Scientist: This site on a DUF192 domain-containing protein from Pseudomonadota is mostly loops, with aromatic and sulfur-containing side chains mixed among charged ones. How does a nanobody cover the oily parts without stranding the polar groups? Here are the sequences, each numbered sequentially.

Target: MTRAGRFGALALAVLWGTASAAASDARLPLRIGPHAFQVELAATPQQRQRGLMGRTHLAADGGMLFVFEQPGRHCFWMHDTPLPLSIAFIDSAGRIASLADMQPRTETPHCPSADVRYALEVRQGEFQRRGITARMQVGGLPQ

Starting nanobody: DVQLVESGGGLVQPGGSLRLSCAASESTSSILMMAWYRQGPGEQRELVAVIMSPDNTYYADSVKGRFTISRDNAKNMVYLLMSNLRPEDTAVYYCNRPGEKPWGQGTQVTVSS

A model of the two together, with the target as the first chain:
Amino acid sequence: MTRAGRFGALALAVLWGTASAAASDARLPLRIGPHAFQVELAATPQQRQRGLMGRTHLAADGGMLFVFEQPGRHCFWMHDTPLPLSIAFIDSAGRIASLADMQPRTETPHCPSADVRYALEVRQGEFQRRGITARMQVGGLPQ
Amino acid sequence: DVQLVESGGGLVQPGGSLRLSCAASESTSSILMMAWYRQGPGEQRELVAVIMSPDNTYYADSVKGRFTISRDNAKNMVYLLMSNLRPEDTAVYYCNRPGEKPWGQGTQVTVSS
Repeated sequence: MTRAGRFGALALAVLWGTASAAASDARLPLRIGPHAFQVELAATPQQRQRGLMGRTHLAADGGMLFVFEQPGRHCFWMHDTPLPLSIAFIDSAGRIASLADMQPRTETPHCPSADVRYALEVRQGEFQRRGITARMQVGGLPQ
Repeated sequence: DVQLVESGGGLVQPGGSLRLSCAASESTSSILMMAWYRQGPGEQRELVAVIMSPDNTYYADSVKGRFTISRDNAKNMVYLLMSNLRPEDTAVYYCNRPGEKPWGQGTQVTVSS
């Protein structure tokens, strides 16, 4: 607990606890149709495990892009995640395979409908407000 | 419907290693998330590790870097490799699907100081 510093589950939370362990500060611009997002990256195992845990604020055009080394059915959950989120699961070709809204602080698994290489988390409702749906293309994804 | 049976616990000296196993009674091909929990003496059950896919795992801070969760879908098995064990790792270890309620008997791990 005290020994590990603040990443508790880091599992625990990212949530700016010991900020330096947070996801990359570099923002990646993404586009989905006419809509732009400026997202944080979670590309290492440590960044992906931390995700947005503990985070209490996220800009309306902000989010986190998870990048996986291999395509797969990469499930997500809201363990230690107080901010309501929506997720878009994105296949290797950059198309949205499926979307879900996720309830804060729950361990219900949210799994993609197909193999995916990326997942994009944003504030809950932001995909719906913008009319973002399955099969839409996401531009700006890292290789 | 799927029953999960833990095994592989035992008595070990500090710094030692153990591998715990979680056997599913039926096919696990549709089970996408599996987890290990533990409950120490007088403590509440806590989450230890979760595996969703080989490169999508979670570890509690207290075990990160020492424990490794893995799965073998061909054998319907989930494993917890525990290394560099400490007395505070003494607990009954359980596997389950996150969010599910029925708990098995667990497997006791005792790290003697």

Colleague: Every structure and binding effect here is calculated, with nothing measured. Each mutant is compared with the template, meaning the best design so far. That is initially the starting nanobody, which has no reliable docked position.

Scientist: Is the nanobody mutant M33->L/N56->W/Y58->Q predicted to retain less affinity than the template?

Colleague: Yes, less. These substitutions in binding loops CDR1 and CDR2 leave its placement uncertain, so contacts cannot explain the loss.

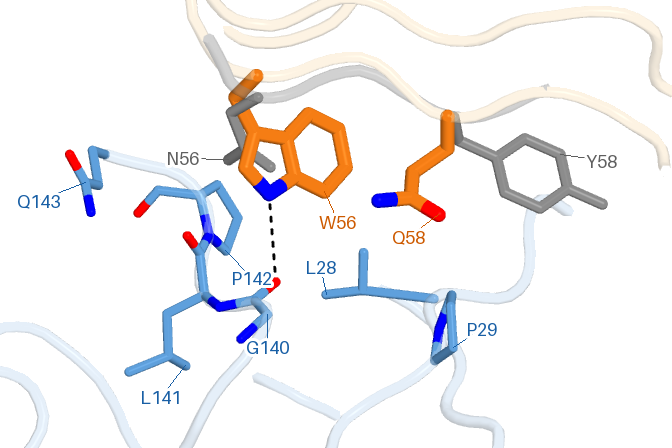
N56->W/Y58->Q near target L28, P29 and L141, with the old binder laid onto the new pose; old side chains are gray, new ones orange and target residues blue. Dashes in these pictures mark polar contacts in a single prediction; some don't hold up in repeat predictions, and the text doesn't count them.

Scientist: G99->R, in CDR3: gain, loss or wash?

Colleague: A predicted wash. A long cation replaces glycine, but neither version docks convincingly.

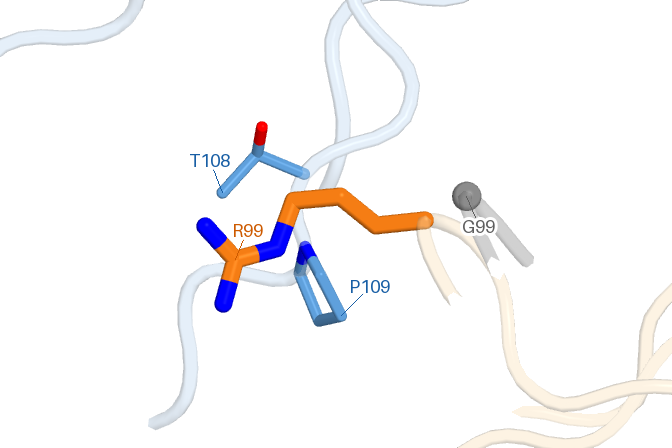
G99->R with target T108 and P109.

Scientist: Is L32->P/P98->V the better binder?

Colleague: Yes, it is predicted to be, and a defined pose appears. In CDR1, P32 rests against the target's C75, P109 and C111, while V98 in CDR3 meets target W77. Compact nonpolar side chains plausibly suit these surfaces, and exchanging prolines may reshape both loops. The credit is shared, and both substitutions enter the template.

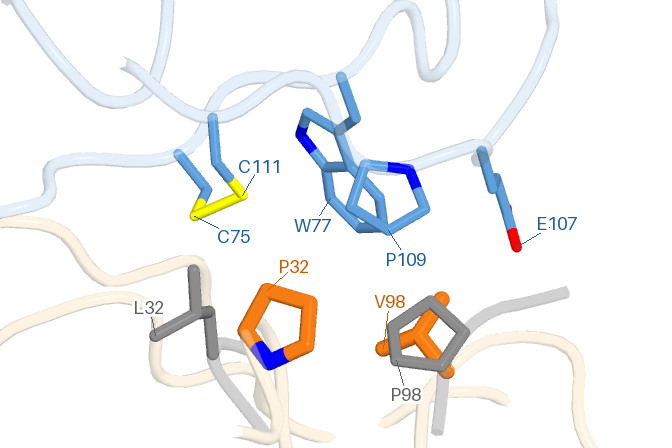
L32->P/P98->V with target C75, W77, P109 and C111.

Scientist: Is V50->D, in CDR2, neutral for binding?

Colleague: No, it is computed to be highly detrimental. V50 lies against target W77, and with aspartate the pose becomes unreliable. Burying a carboxylate beside that ring probably costs too much lost hydration.

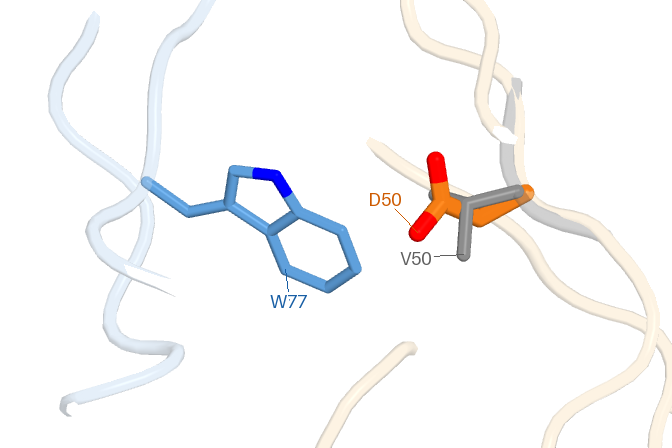
V50->D laid onto the earlier pose, with target W77.

Scientist: True or false: D55->E, also in CDR2, would favor binding.

Colleague: True, in the model. D55 touches target F68 and hydrogen-bonds to the backbones of R48 and E69, but sits near E69's like charge. E55 keeps those contacts, packs against E69, and adds a salt bridge to R48 and a hydrogen bond to Q70's backbone. The extra methylene seems to carry the charge to better partners. Binder M52 and S53 also gain packing on target W77 and H74, respectively. E55 joins the template.

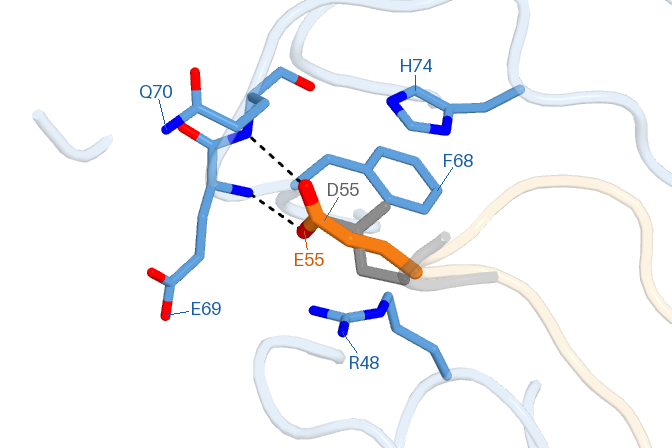
D55->E with target R48, F68, E69 and Q70.

Scientist: Does P32->W/V50->M/N56->I retain less affinity?

Colleague: Yes, far less is predicted, and no dependable pose remains. The template has P32 on the target's cysteines and P109, V50 on W77, and N56 touching F68 while hydrogen-bonding to C75's backbone. Larger residues may crowd the first two spots, and isoleucine has no amide side chain, but the blame cannot be divided.

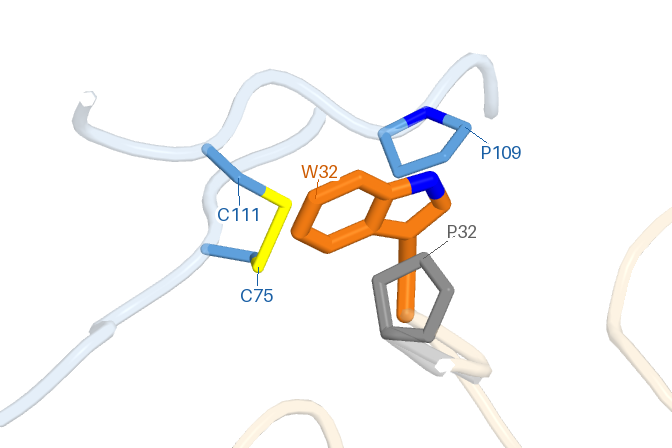
P32->W laid onto the earlier pose, with target C75, P109 and C111.

Scientist: A quick check on Y58->M: gain, loss or wash?

Colleague: A large predicted loss. Y58 packs against target Q49, M53, W77 and H79, and hydrogen-bonds to H79. With methionine, the docking is uncertain. A flexible thioether apparently cannot replace a broad ring tipped with a hydroxyl.

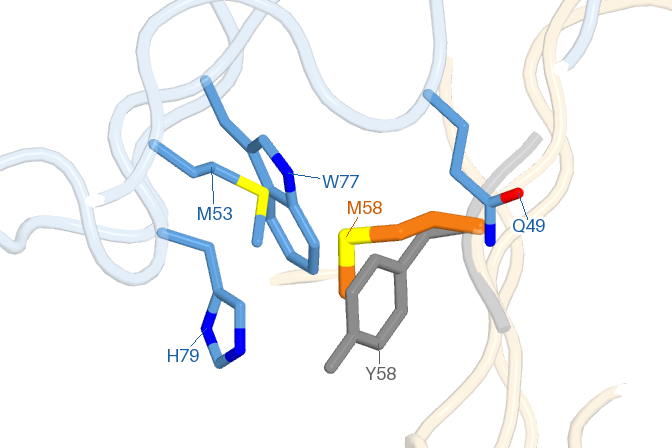
Y58->M with target Q49, M53, W77 and H79.

Scientist: Would V50->A/S53->N, both in CDR2, bind better?

Colleague: No, it is expected to bind far more poorly. A50 still touches target W77, and N53 keeps serine's hydrogen bond to H74 but loses its packing there. Binder M33, M52 and N56 lose packing on target P109, W77 and F68, respectively, although L47 gains H79 and M52 gains R73. The interface seems to settle into a poorer fit, through either substitution or both.

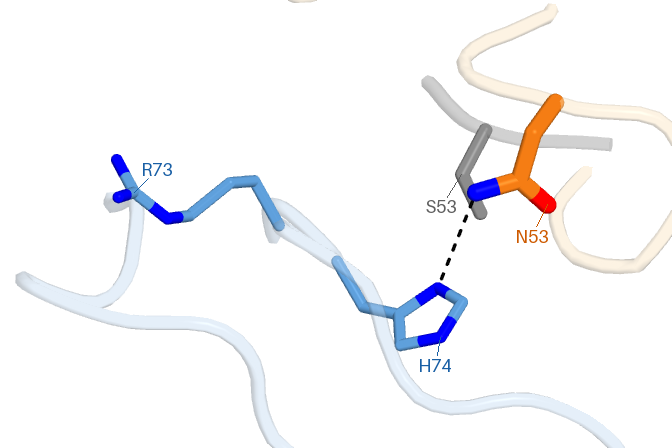
S53->N with target R73 and H74.

Scientist: Is M34->L/T57->L/Y59->F a neutral change?

Colleague: No, it is predicted to be highly beneficial, and becomes the template. The contacts hardly explain why. Position 34 has no lasting target contact, 57 only grazes target Q49, and 59 keeps its backbone hydrogen bond to Q49. Binder E55 does gain packing on target H74. The substitutions may steady the binding loops, but none can be credited alone.

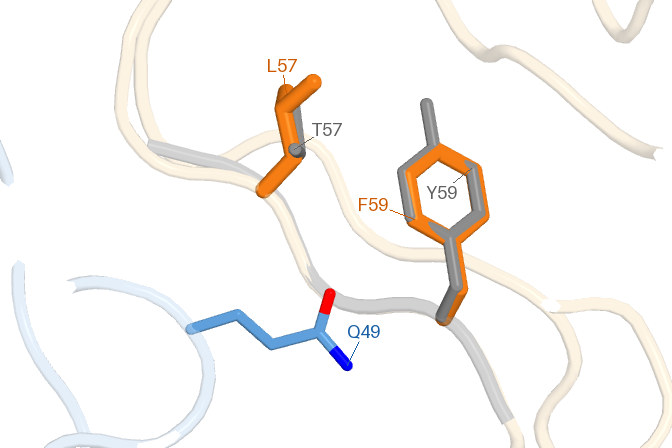
Y59->F/T57->L with target Q49.

Scientist: True or false: P32->I/E55->Y/V98->N would favor binding.

Colleague: False; the calculation strongly disfavors it and finds no trustworthy pose. It gives up P32's ring against target P109 and C111, replaces E55 amid its hydrogen bonds to the target backbone, and puts a polar amide where V98 meets target W77 and E107. Any of these could be responsible.

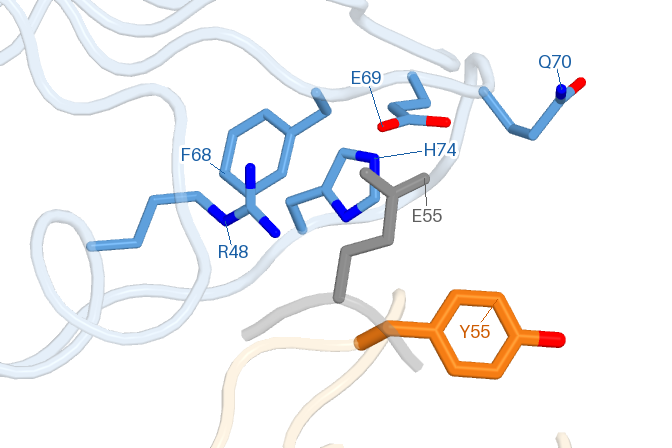
E55->Y laid onto the earlier pose, with target R48, F68, E69, Q70 and H74.

Scientist: Does P32->R/F59->Y hold less affinity than the template?

Colleague: Yes, less, by prediction. R32 touches target C75 and C111, but loses proline's contact with P109 and approaches the positive R73. Y59 keeps the backbone bond to target Q49. Binder M33 gains packing on target C75, and M52 a backbone hydrogen bond to it. Charge repulsion may outweigh those gains, though the restored tyrosine could also contribute.

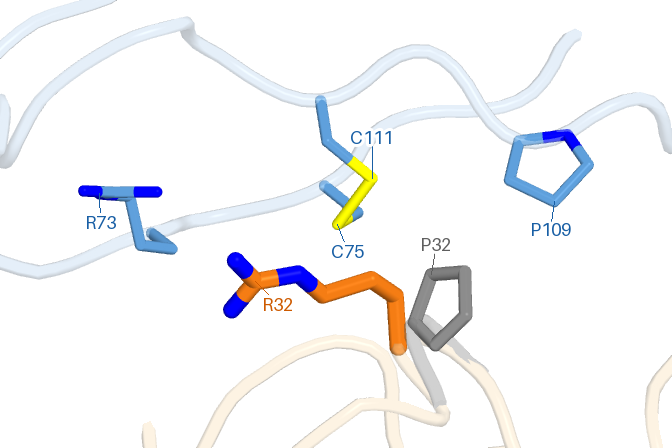
P32->R with target R73, C75, P109 and C111.

Scientist: And E55->D/L57->Y/F59->Y: gain, loss or wash?

Colleague: A large computed loss. D55 loses glutamate's hydrogen bonds and packing, and again sits near target E69's negative charge. Positions 57 and 59 merely brush target Q49, with the backbone bond gone. Binder P32 leaves target P109, and M52 leaves C75 as M33 reaches it. This fits the earlier preference for glutamate, without isolating it.

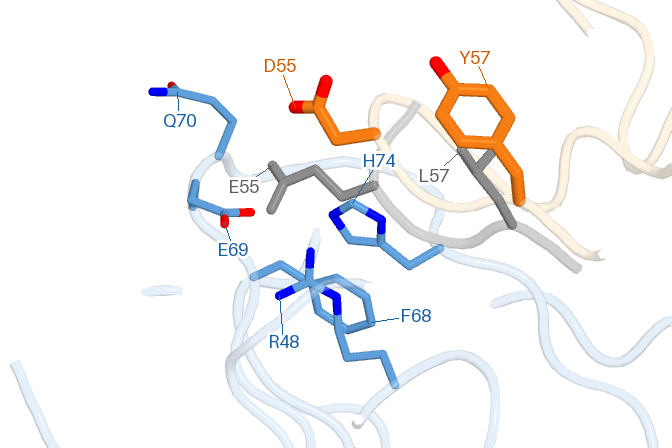
E55->D/L57->Y with target R48, F68, E69, Q70 and H74.

Scientist: Is E100->G, in CDR3, a better binder?

Colleague: No, the two are modelled as on par. Neither residue touches the target consistently, so this charge appears dispensable. The template keeps E100.

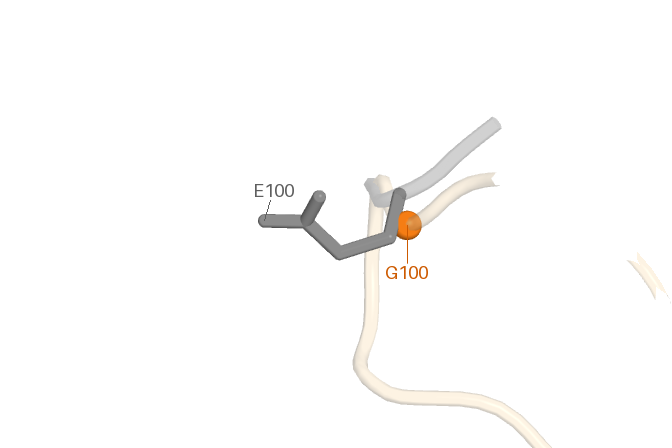
E100->G, with no target residue close enough to draw.

Scientist: Is E55->S/L57->T/Y58->F neutral?

Colleague: No, it is expected to be very detrimental. Of glutamate's contacts, S55 keeps only the backbone bond with target R48. F58 still meets target Q49, W77 and H79, but loses M53 and the hydrogen bond to H79. T57, like leucine, skims Q49. Binder P32 gains target C75, while M52 loses W77. The missing polar bonds are a plausible cause, but position 57 may matter too.

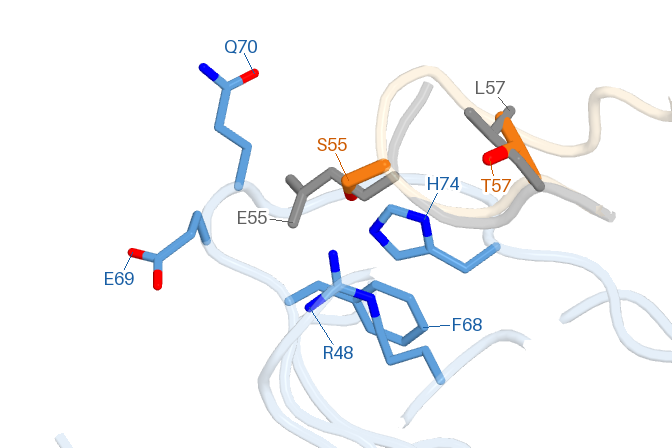
E55->S/L57->T with target R48, F68, E69, Q70 and H74.

Scientist: True or false: K101->S, in CDR3, would favor binding.

Colleague: False; predicted binding is essentially unaffected. Neither lysine nor serine has a stable target contact, which probably explains the tolerance. K101 stays.

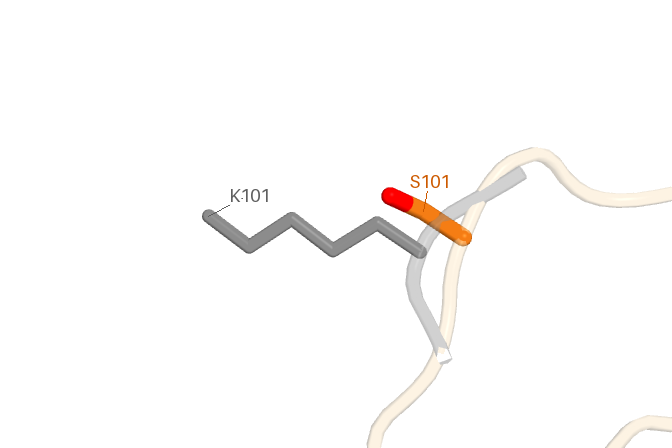
K101->S, with no target residue close enough to draw.

Scientist: Does S53->N/Y58->A/V98->L retain less affinity?

Colleague: Yes, far less in the model, with no credible docking. Alanine removes Y58's ring and its bond to target H79, while larger residues replace S53 at target H74 and V98 at W77 and E107. Given the methionine result, losing Y58 may suffice, but the effects are not separated.

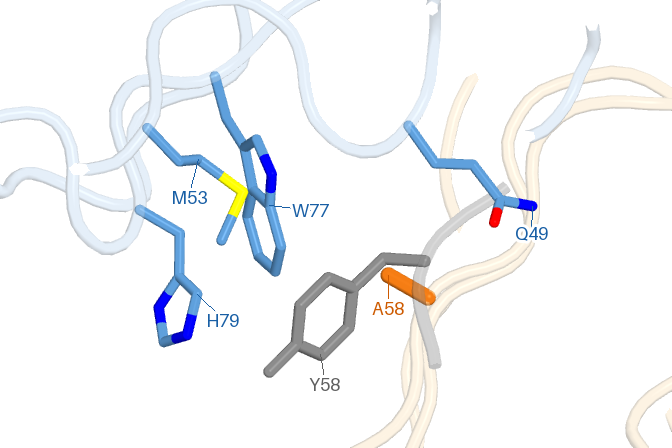
Y58->A with target Q49, M53, W77 and H79.

Scientist: L57->N by itself: gain, loss or wash?

Colleague: A large predicted loss. Both residues only graze target Q49, so direct contact explains little. Binder E55 loses its packing on target H74, which suggests that leucine helps hold CDR2 in shape.

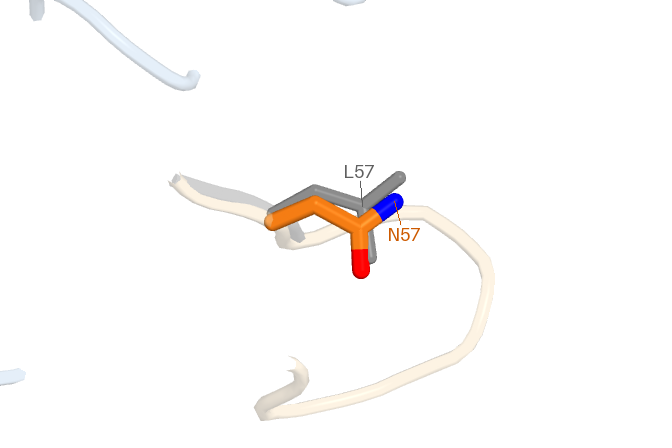
L57->N, with no target residue close enough to draw.

Scientist: Would M33->W, in CDR1, make a better binder?

Colleague: No, a far poorer one is predicted. M33 touches target W77 and P109, whereas the tryptophan mutant has no secure pose. A rigid indole is probably too bulky where methionine can bend to fit.

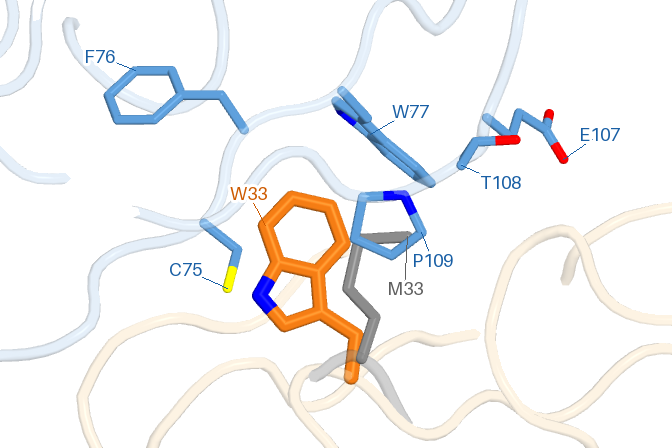
M33->W with target C75, F76, W77 and P109.

Scientist: Which design comes out best overall?

Colleague: The template carrying L32->P/M34->L/D55->E/T57->L/Y59->F/P98->V. It has a confidently modelled interface and far better predicted binding than the start.

Its sequence is: DVQLVESGGGLVQPGGSLRLSCAASESTSSIPMLAWYRQGPGEQRELVAVIMSPENLYFADSVKGRFTISRDNAKNMVYLLMSNLRPEDTAVYYCNRVGEKPWGQGTQVTVSS

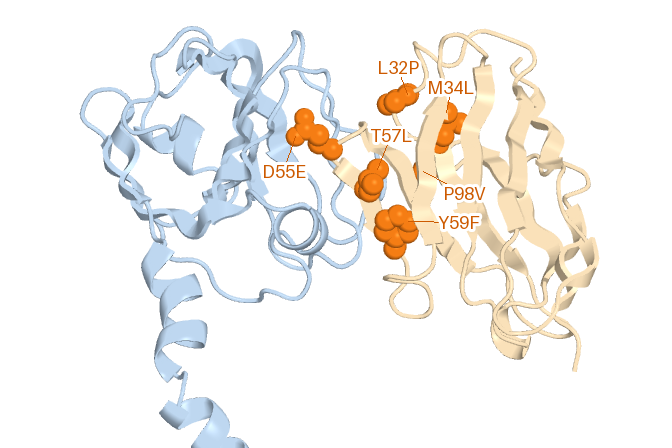
The final complex, with the target pale blue, the binder pale orange and side chains that differ from the start as orange spheres.

Scientist: What does this target want from a binder?

Colleague: The predictions favor nonpolar cover for target W77, supplied by binder M33, framework L47, V50, M52 and V98, with a compact P32 against target P109 and C111. CDR2 supplies the hydrogen bonds: a small S53 for target H74, N56 for C75's backbone, a long acidic E55 for the backbone at E69 and Q70, and an aromatic Y58 for H79. They also favor leucine at 57 despite its slight contact. Support for P32, S53, N56 and V98 comes only from combined substitutions, as it does for L34 and F59.

The changes to avoid, on these calculations, are a charge at 50, a bulky ring at 33, a shorter acid at 55, asparagine at 57, loss of tyrosine at 58 and, less certainly, a cation at 32 near target R73. Binder positions 100 and 101 appear to leave room for change.